Q: What is the target?

A: A LuxR-type helix-turn-helix domain protein from Chloroflexales, paired here with a 94-residue minibinder. All structures and binding effects are predictions, not measurements, and may be mistaken.

Q: The target sequence is: MPTINRPLLTPREHDVMRLVLCGHNDGQIAAQLYLGLHTVTTYIQLAGHKLDAANRTVAALKYDLHYGPPLTACTPCATPLSPREQKVIEMVASGASDRVIAAHLHLSLSTVRQHLLSLRQKLGAPNRIAAAVEYYRQVRLLSYMKMTGGTSRH

The starting binder, our first incumbent, is: SMLKEISKIGEKALKKLKKLKKKGKKISLEELDDIKEELMSEYEKLLKKNGLEDEDDDDDDDADNIDFRKRLKKNPPKKLLMKGLIALERLFNQ

Predicted complex (target, then binder):
């Protein structure tokens, strides 16, 4: 169930955040919405402020939590992530750069980027933010299915 | 100075919203966005006038991970703009 205290976003804040969830960069958003680049970055920051999000990645995850599709509209991903891929996407979701991930996991930057490419393909995501969003949708969906497993088993 | 000019355009936007509210007119969220965009357009013109149009651009490959507050601390004009936009929202919700 979505939270009852979700922040009230303006239509433009919704427009921008929906495109962030789809994996668009700021230039693509500006072109699609016919807004200036600075206006787009400002709307993302305003939405982030309302969502109490420290960065763009967290803003996207919180926006999805409050306004994303219901779990019943989501389908399970057929291809599970490897344990290493899960570590990588969890660090992405916390706002870590590829270099920070490489240092933390004691991997080369090239290896981290290969894990990112693989997990993006498994999740059907065009970039890192979209991958993080889809990953946490899958986590929530799996938790929901376990909770209702006795009713949906048959 | 440019900061004084940003304060002026922020106050102009607040005055516009106050005037509309006093007339008893219902203000939609879309109309709030229109006022915000007018303010942001004036801000952009001030940046161009002062040759600063690229200073608050974040074209860093780490844009997804940059802390919003730390970035604003390094950009006083943008921080002041954000303060004005937040004040507009506060007034709208009164």
């Amino acid at each position: 169930m979505p939270t009852i205290n979700r922040p009230l976003l303006t239509p433009r804040e919704h427009d921008v955040m929906r495109l962030v969830l789809c994996g668009h960069n700021d230039g693509q958003i500006a072109a699609q919405l016919y807004l200036g680049l600075h206006t787009v970055t400002t709307y993302i920051q305003l939405a982030g402020h309302k969502l109490d999000a420290a960065n763009r990645t967290v803003a996207a995850l919180k926006y999805d939590l409050h306004y994303g599709p219901p779990l019943t509209a989501c389908t399970p991903c057929a291809t599970p992530l490897s344990p290493r891929e899960q570590k990588v996407i969890e660090m992405v979701a916390s706002g870590a750069s590829d270099r920070v991930i490489a240092a933390h996991l004691h991997l080369s930057l090239s290896t981290v980027r290969q894990h990112l490419l693989s997990l993006r393909q498994k999740l059907g995501a065009p970039n890192r933010i979209a991958a993080a969003v889809e990953y946490y949708r899958q986590v929530r969906l799996l938790s929901y299915m376990k909770m209702t497993g006795g009713t949906s088993r048959h | 100075s440019m900061l004084k000019e940003i304060s002026k355009i922020g106050e102009k936007a607040l005055k516009k919203l106050k005037k509309l509210k006093k007339k008893g007119k219902k203000i939609s969220l879309e109309e709030l966005d229109d006022i915000k965009e007018e303010l942001m357009s004036e801000y952009e013109k001030l940046l161009k006038k002062n040759g600063l149009e690229d200073e608050d651009d974040d074209d860093d490959d780490d844009a997804d991970n940059i802390d919003f507050r730390k970035r604003l601390k390094k950009n006083p004009p943008k921080k002041l703009l954000m303060k004005g936009l937040i004040a507009l929202e506060r007034l709208f919700n009164q």

Where does it sit?

A: Along the target's helix from His38 to Lys50, and the neighbouring stretches around Arg12 and Arg56. Below, mutated residues are the binder's, and the partners they touch are the target's.

Q: Round one makes E53M, D57Q and L81H. Glu53's backbone hydrogen-bonds to target His38, Asp57 grazes Leu37 and His38, and Leu81 grazes Thr42. Is the result predicted to be a stronger or weaker binder?

A: Much weaker, in the prediction. No reliable binding arrangement emerges, and such sparse original contacts don't explain why.

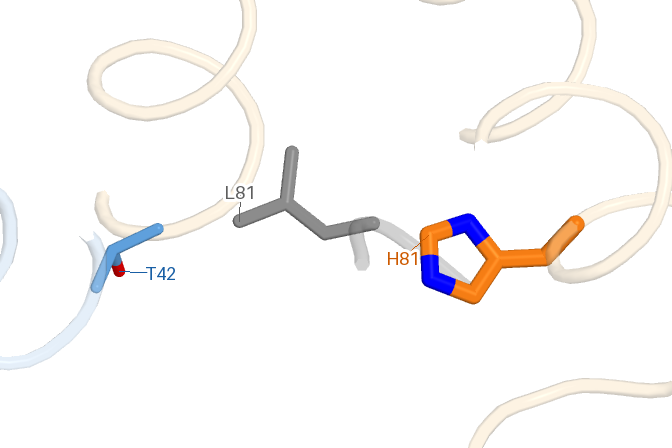
L81H near target Thr42, overlaid on the earlier pose, with old side chains gray, new ones orange and target residues blue. Dashes in these pictures mark polar contacts in a single prediction; the description keeps to bonds found in a majority of the models.

Q: Next come F68N and E89D. Phe68 lies against the target's Gln45 and Ala54 through Arg56; Glu89 forms a salt bridge with Lys50. Are they expected to strengthen binding?

A: No, probably neutral. Asp89 keeps the bridge, while Asn68 only brushes Gln45. The ring's packing appears dispensable in this pairing.

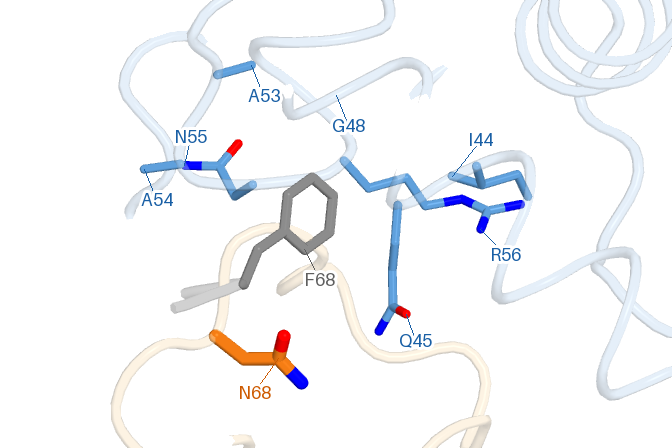
F68N beside target Gln45, Ala54, Asn55 and Arg56.

Q: Consider D33L, D64H and I86Y. Asp33 hydrogen-bonds to target Thr10, Tyr43 and the Arg12 backbone. Asp64 bonds to Arg56 and Thr57, and Ile86 touches His49. Is this an improvement or a regression over the incumbent?

A: A large predicted regression, with no dependable pose. Removing two well-connected carboxylates may be responsible, but the three mutations can't be separated.

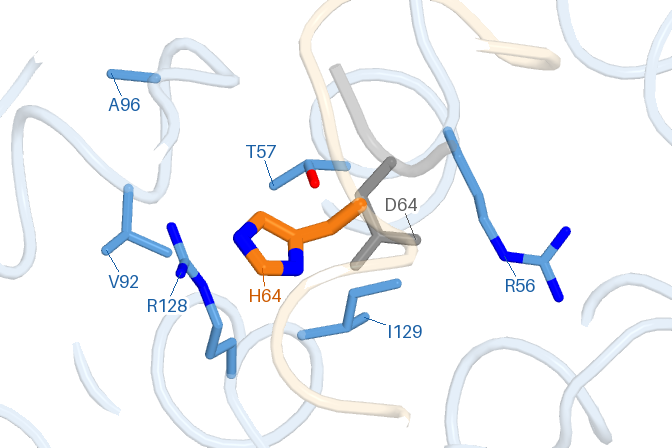
D64H near target Arg56, Thr57 and Ile129.

Q: D33W and K36Q replace that same aspartate and a lysine that pairs with target Glu13, close to Lys50. Is modelled binding stronger or weaker?

A: Far weaker in the prediction, again without a settled pose. Tryptophan may crowd a small polar site, and neutral glutamine cannot form a salt bridge.

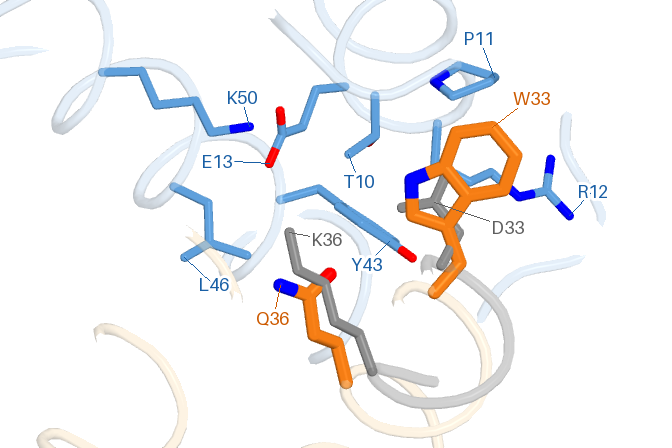
D33W and K36Q overlaid on the earlier pose, near target Thr10, Arg12, Glu13 and Tyr43.

Q: Round five brings L32A, E37A and F68Y. Leu32 skims target Thr10, Glu37 bridges to Arg12 and hydrogen-bonds to Tyr43, and Phe68 rests by Ala54. Is binding predicted to tighten?

A: No, it is predicted to weaken greatly. Ala32 loses touch and Ala37 hardly reaches Tyr43, while Tyr68 keeps most of the ring's packing and hydrogen-bonds to the Arg56 backbone. The contacts don't single out a cause.

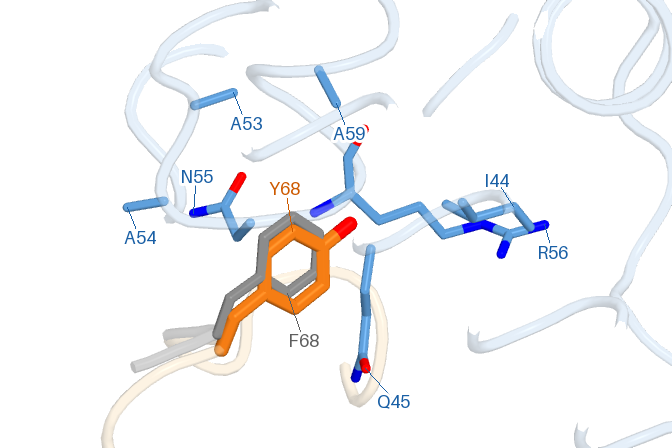
F68Y among target Gln45, Ala54, Asn55 and Arg56.

Q: What about L29F, E37V and M40F? Leu29 touches target Leu8 and Pro11, Glu37 holds Arg12 and Tyr43, and Met40 covers Thr39, Thr42 and Tyr43. Improvement or regression?

A: A predicted regression. Phe29 trades Pro11 for Thr10, Val37 loses the polar bonds, and Phe40 retains methionine's partners. The extra bulk may fit poorly, though no mutation is isolated.

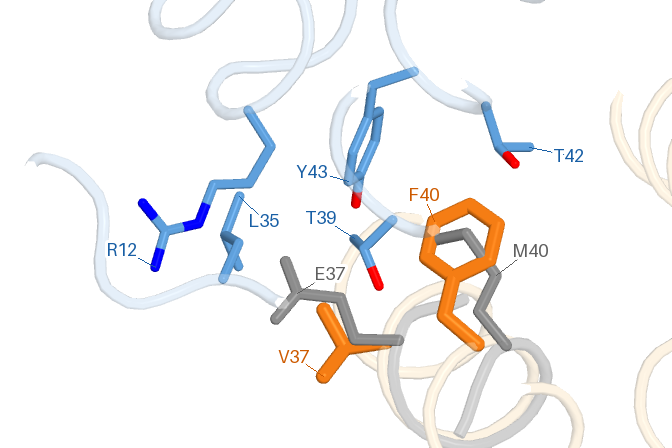
M40F and E37V near target Arg12, Thr39, Thr42 and Tyr43.

Q: L29A, E53D and K78Y alter the leucine on target Leu8 and Pro11, the glutamate at His38, and a lysine hydrogen-bonded to Thr42 and Gln45. Would predicted binding be stronger or weaker?

A: Neither; it is predicted to be comparable. Ala29 keeps only Pro11, and Asp53 has no lasting contact. Tyr78 hydrogen-bonds to Thr42 and leans on Gln45, so its hydroxyl may stand in for lysine's amine.

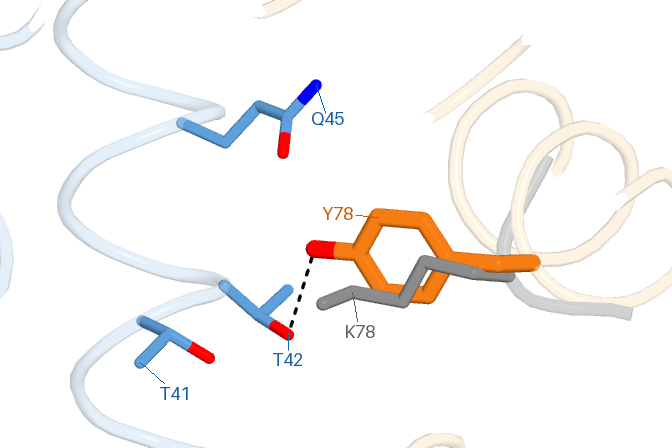
K78Y beside target Thr41, Thr42 and Gln45.

Q: Then D56R and M82P. The binder's Asp56 hydrogen-bonds to target His38, and Met82 nestles against Gln45 and Leu46. Are these expected to strengthen binding?

A: No, they are expected to weaken it sharply, and no credible pose remains. Proline may disrupt the binder's fourth helix, though the charge reversal could also contribute.

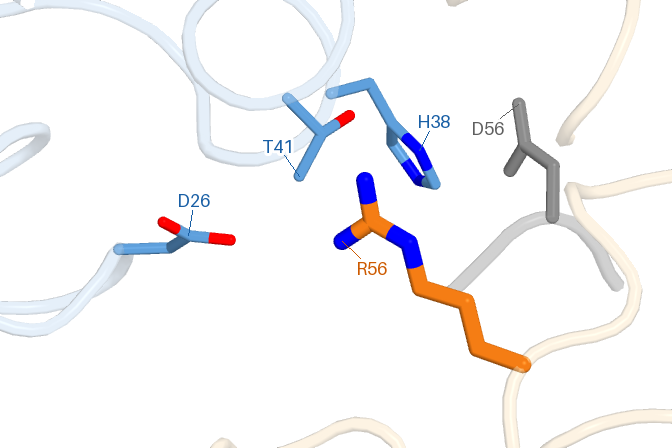
D56R overlaid on the earlier pose, near target Asp26, His38 and Thr41.

Q: Round nine makes E37F and M40Y, replacing the salt bridge to target Arg12 and the methionine over Thr39, Thr42 and Tyr43. Is that an improvement or a regression?

A: Neither; it is modelled as on par. Phe37 lies against Arg12 and Leu35, Tyr40 keeps methionine's partners, and binder Asp33 now bridges to Arg12, perhaps compensating. Evidently position 40 can hold a ring.

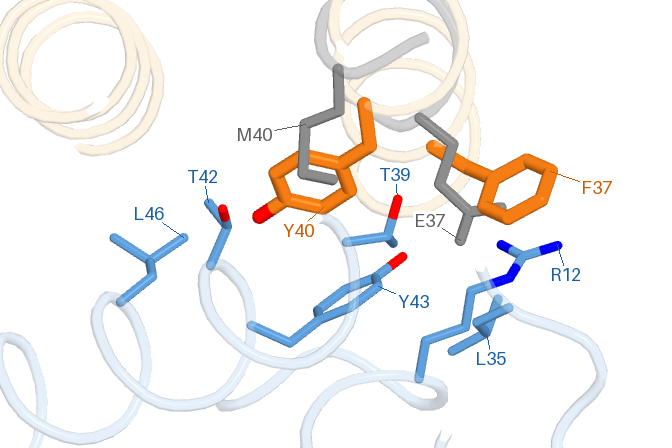
M40Y and E37F near target Arg12, Leu35, Thr39, Thr42 and Tyr43.

Q: Suppose K78R and L81F are made, where Lys78 bonds to target Thr42 and Gln45, and Leu81 just reaches Thr42. Is computed binding stronger or weaker?

A: Neither, by prediction. Arg78 preserves both hydrogen bonds and adds His38, while Phe81 makes no stable contact. An additional bond need not bring a gain.

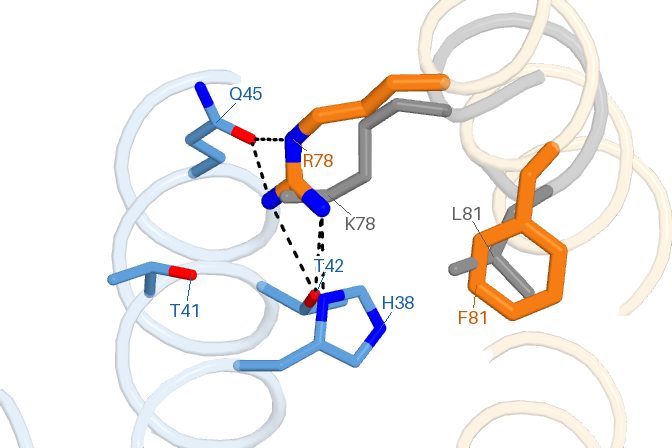
K78R and L81F near target His38, Thr42 and Gln45.

Q: Now D33N and E44F. Asp33 bonds to target Thr10, Arg12 and Tyr43; Glu44 rests on His38. Are they predicted to strengthen binding?

A: No, it is predicted to be much weaker. Phe44 still touches His38, but Asn33 keeps only the Tyr43 bond. Since asparagine is close to aspartate in size, the carboxylate itself may matter, although E44F could share the blame.

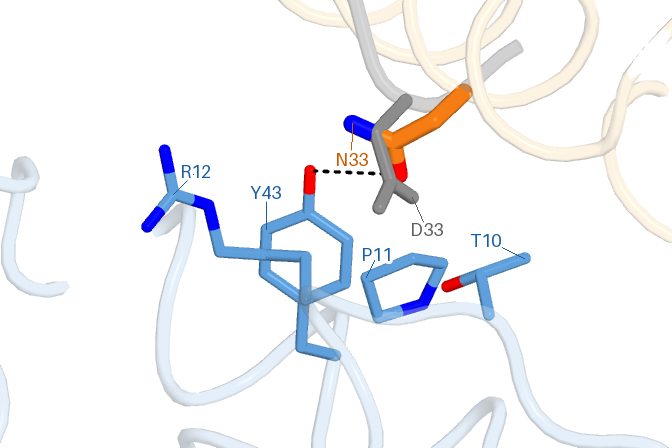
D33N beside target Thr10, Pro11, Arg12 and Tyr43.

Q: E37G and L81W change the glutamate holding target Arg12 and Tyr43, and the leucine skimming Thr42. Improvement or regression?

A: Neither; predicted binding is on par. Gly37 scarcely meets Tyr43, and Trp81 scarcely meets Thr42. Glu37's bonds thus look expendable, so losing them is unlikely to explain rounds five and six alone.

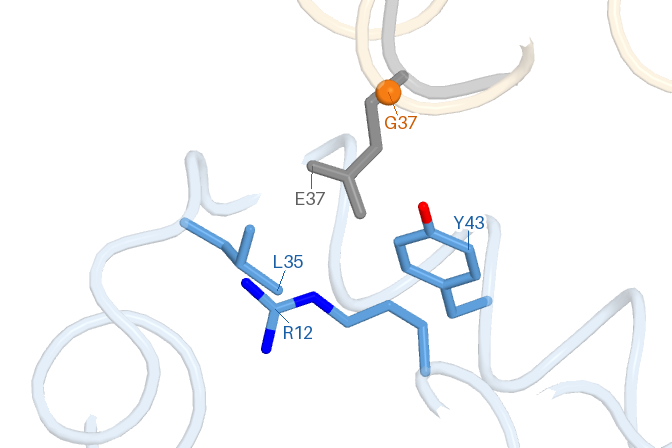
E37G near target Arg12, Leu35 and Tyr43.

Q: Round thirteen makes K36R and D61E. Lys36 pairs with target Glu13 near Lys50, and Asp61 has no regular partner. Is the result predicted to be a stronger or weaker binder?

A: Stronger, in the prediction, and it becomes the incumbent. Arg36 keeps Glu13 and adds a hydrogen bond to Thr10, while Glu61 forms a salt bridge with Arg99. Both keep their charge and reach farther, so either could account for the gain.

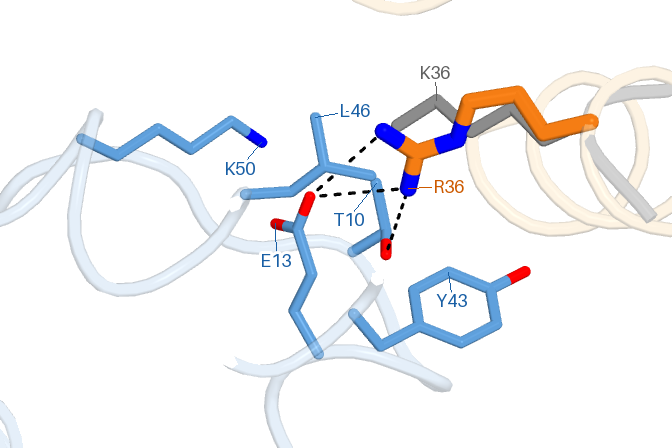
K36R among target Thr10, Glu13 and Lys50.

Q: On that incumbent come E30Y, N65S and M82F. Glu30 touches target Pro11, Asn65 bonds to Thr57 and touches Gly95, and Met82 sits on Gln45 and Leu46. Are they expected to strengthen binding?

A: Yes, likely, and all three are carried forward. Tyr30 stays on Pro11, Ser65 shifts to Ser97, and Phe82 extends its packing to His49. Rings may cover these surfaces better, but the credit can't be divided.

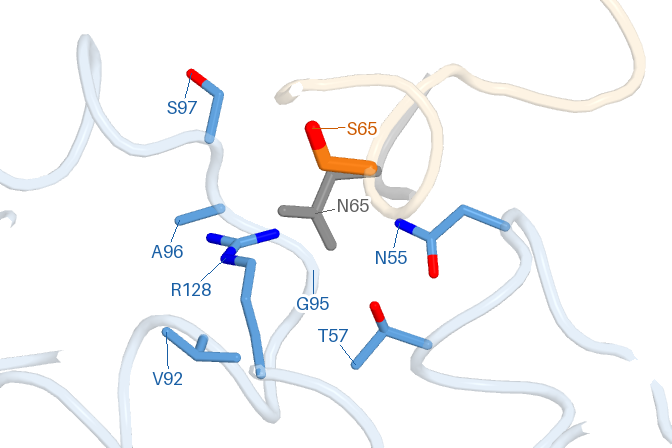
N65S near target Thr57, Gly95 and Ser97.

Q: Take D33L and E37D. In the incumbent, Asp33 bonds to target Thr10 and the Arg12 backbone, and Glu37 holds Arg12 and Tyr43. Improvement or regression?

A: A large predicted regression. Leu33 lies against Thr10 and Pro11 without hydrogen bonds, Asp37 keeps only Arg12, and binder Tyr30 loses Pro11. Because position 37 has tolerated more drastic changes, D33L is the likelier cause.

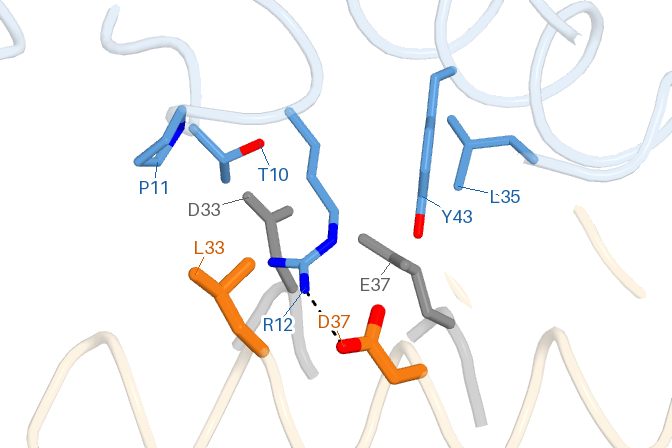
D33L and E37D near target Thr10, Pro11, Arg12 and Tyr43.

Q: Round sixteen makes I27V, M40L and A63R. Ile27 and Ala63 have no persistent contacts, and Met40 covers target Thr39, Thr42 and Tyr43. Is modelled binding stronger or weaker?

A: Neither; predicted binding is comparable. Val27 stays clear, Leu40 loses Tyr43, and Arg63 bridges to Asp26. These changes may offset each other or simply matter little.

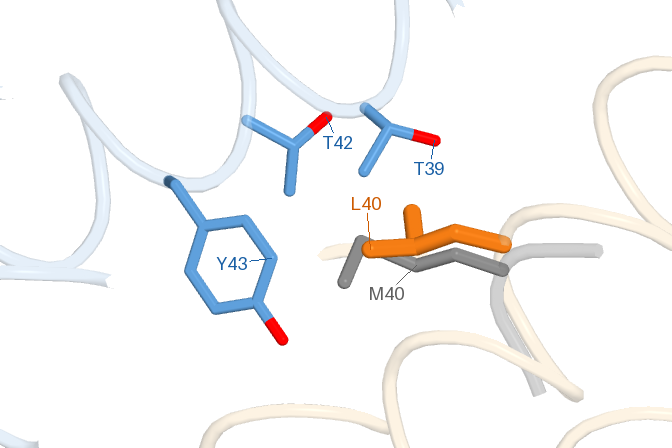
M40L beside target Thr39, Thr42 and Tyr43.

Q: Which design comes out best?

A: The one from round fourteen, carrying E30Y, K36R, D61E, N65S and M82F. Its interface is confidently modelled, with Glu61 now paired with target Arg113.

Its sequence is: SMLKEISKIGEKALKKLKKLKKKGKKISLYELDDIREELMSEYEKLLKKNGLEDEDDDDDEDADSIDFRKRLKKNPPKKLLFKGLIALERLFNQ

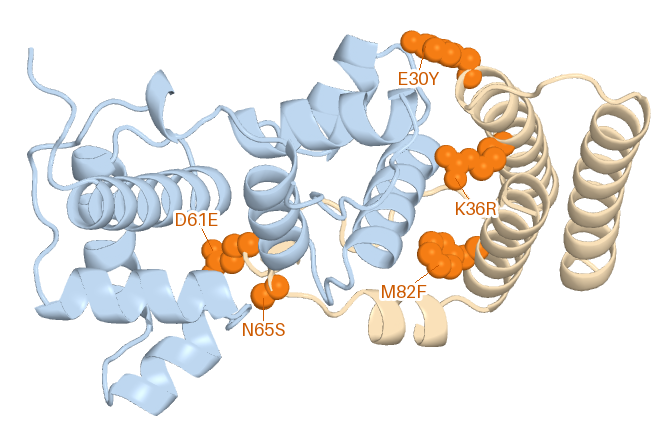
The final complex, with the target pale blue, the binder pale orange and side chains that differ from the start as orange spheres.

Q: What does this target want from a binder?

A: The predictions favor aspartate at binder position 33, bonded to the target's Thr10 and Arg12 backbone. Every variant replacing it does far worse, though each carries other mutations. They also favor long charged side chains as a pair: Arg36 reaching target Glu13 and Thr10, and Glu61 reaching a target arginine.

For packing, they favor Tyr30 on target Pro11 and Phe82 across Gln45, Leu46 and His49, introduced together with Ser65. Binder Met40 covers target Tyr43 and the nearby threonines, while Asp64 and Phe68 hold the stretch around Arg56, although some of those contacts can go without predicted cost.

Binder positions 37, 40, 78 and 81 accept varied side chains in some combinations. The predictions argue against bulky or uncharged replacements for Asp33 and, more tentatively, against proline at 82.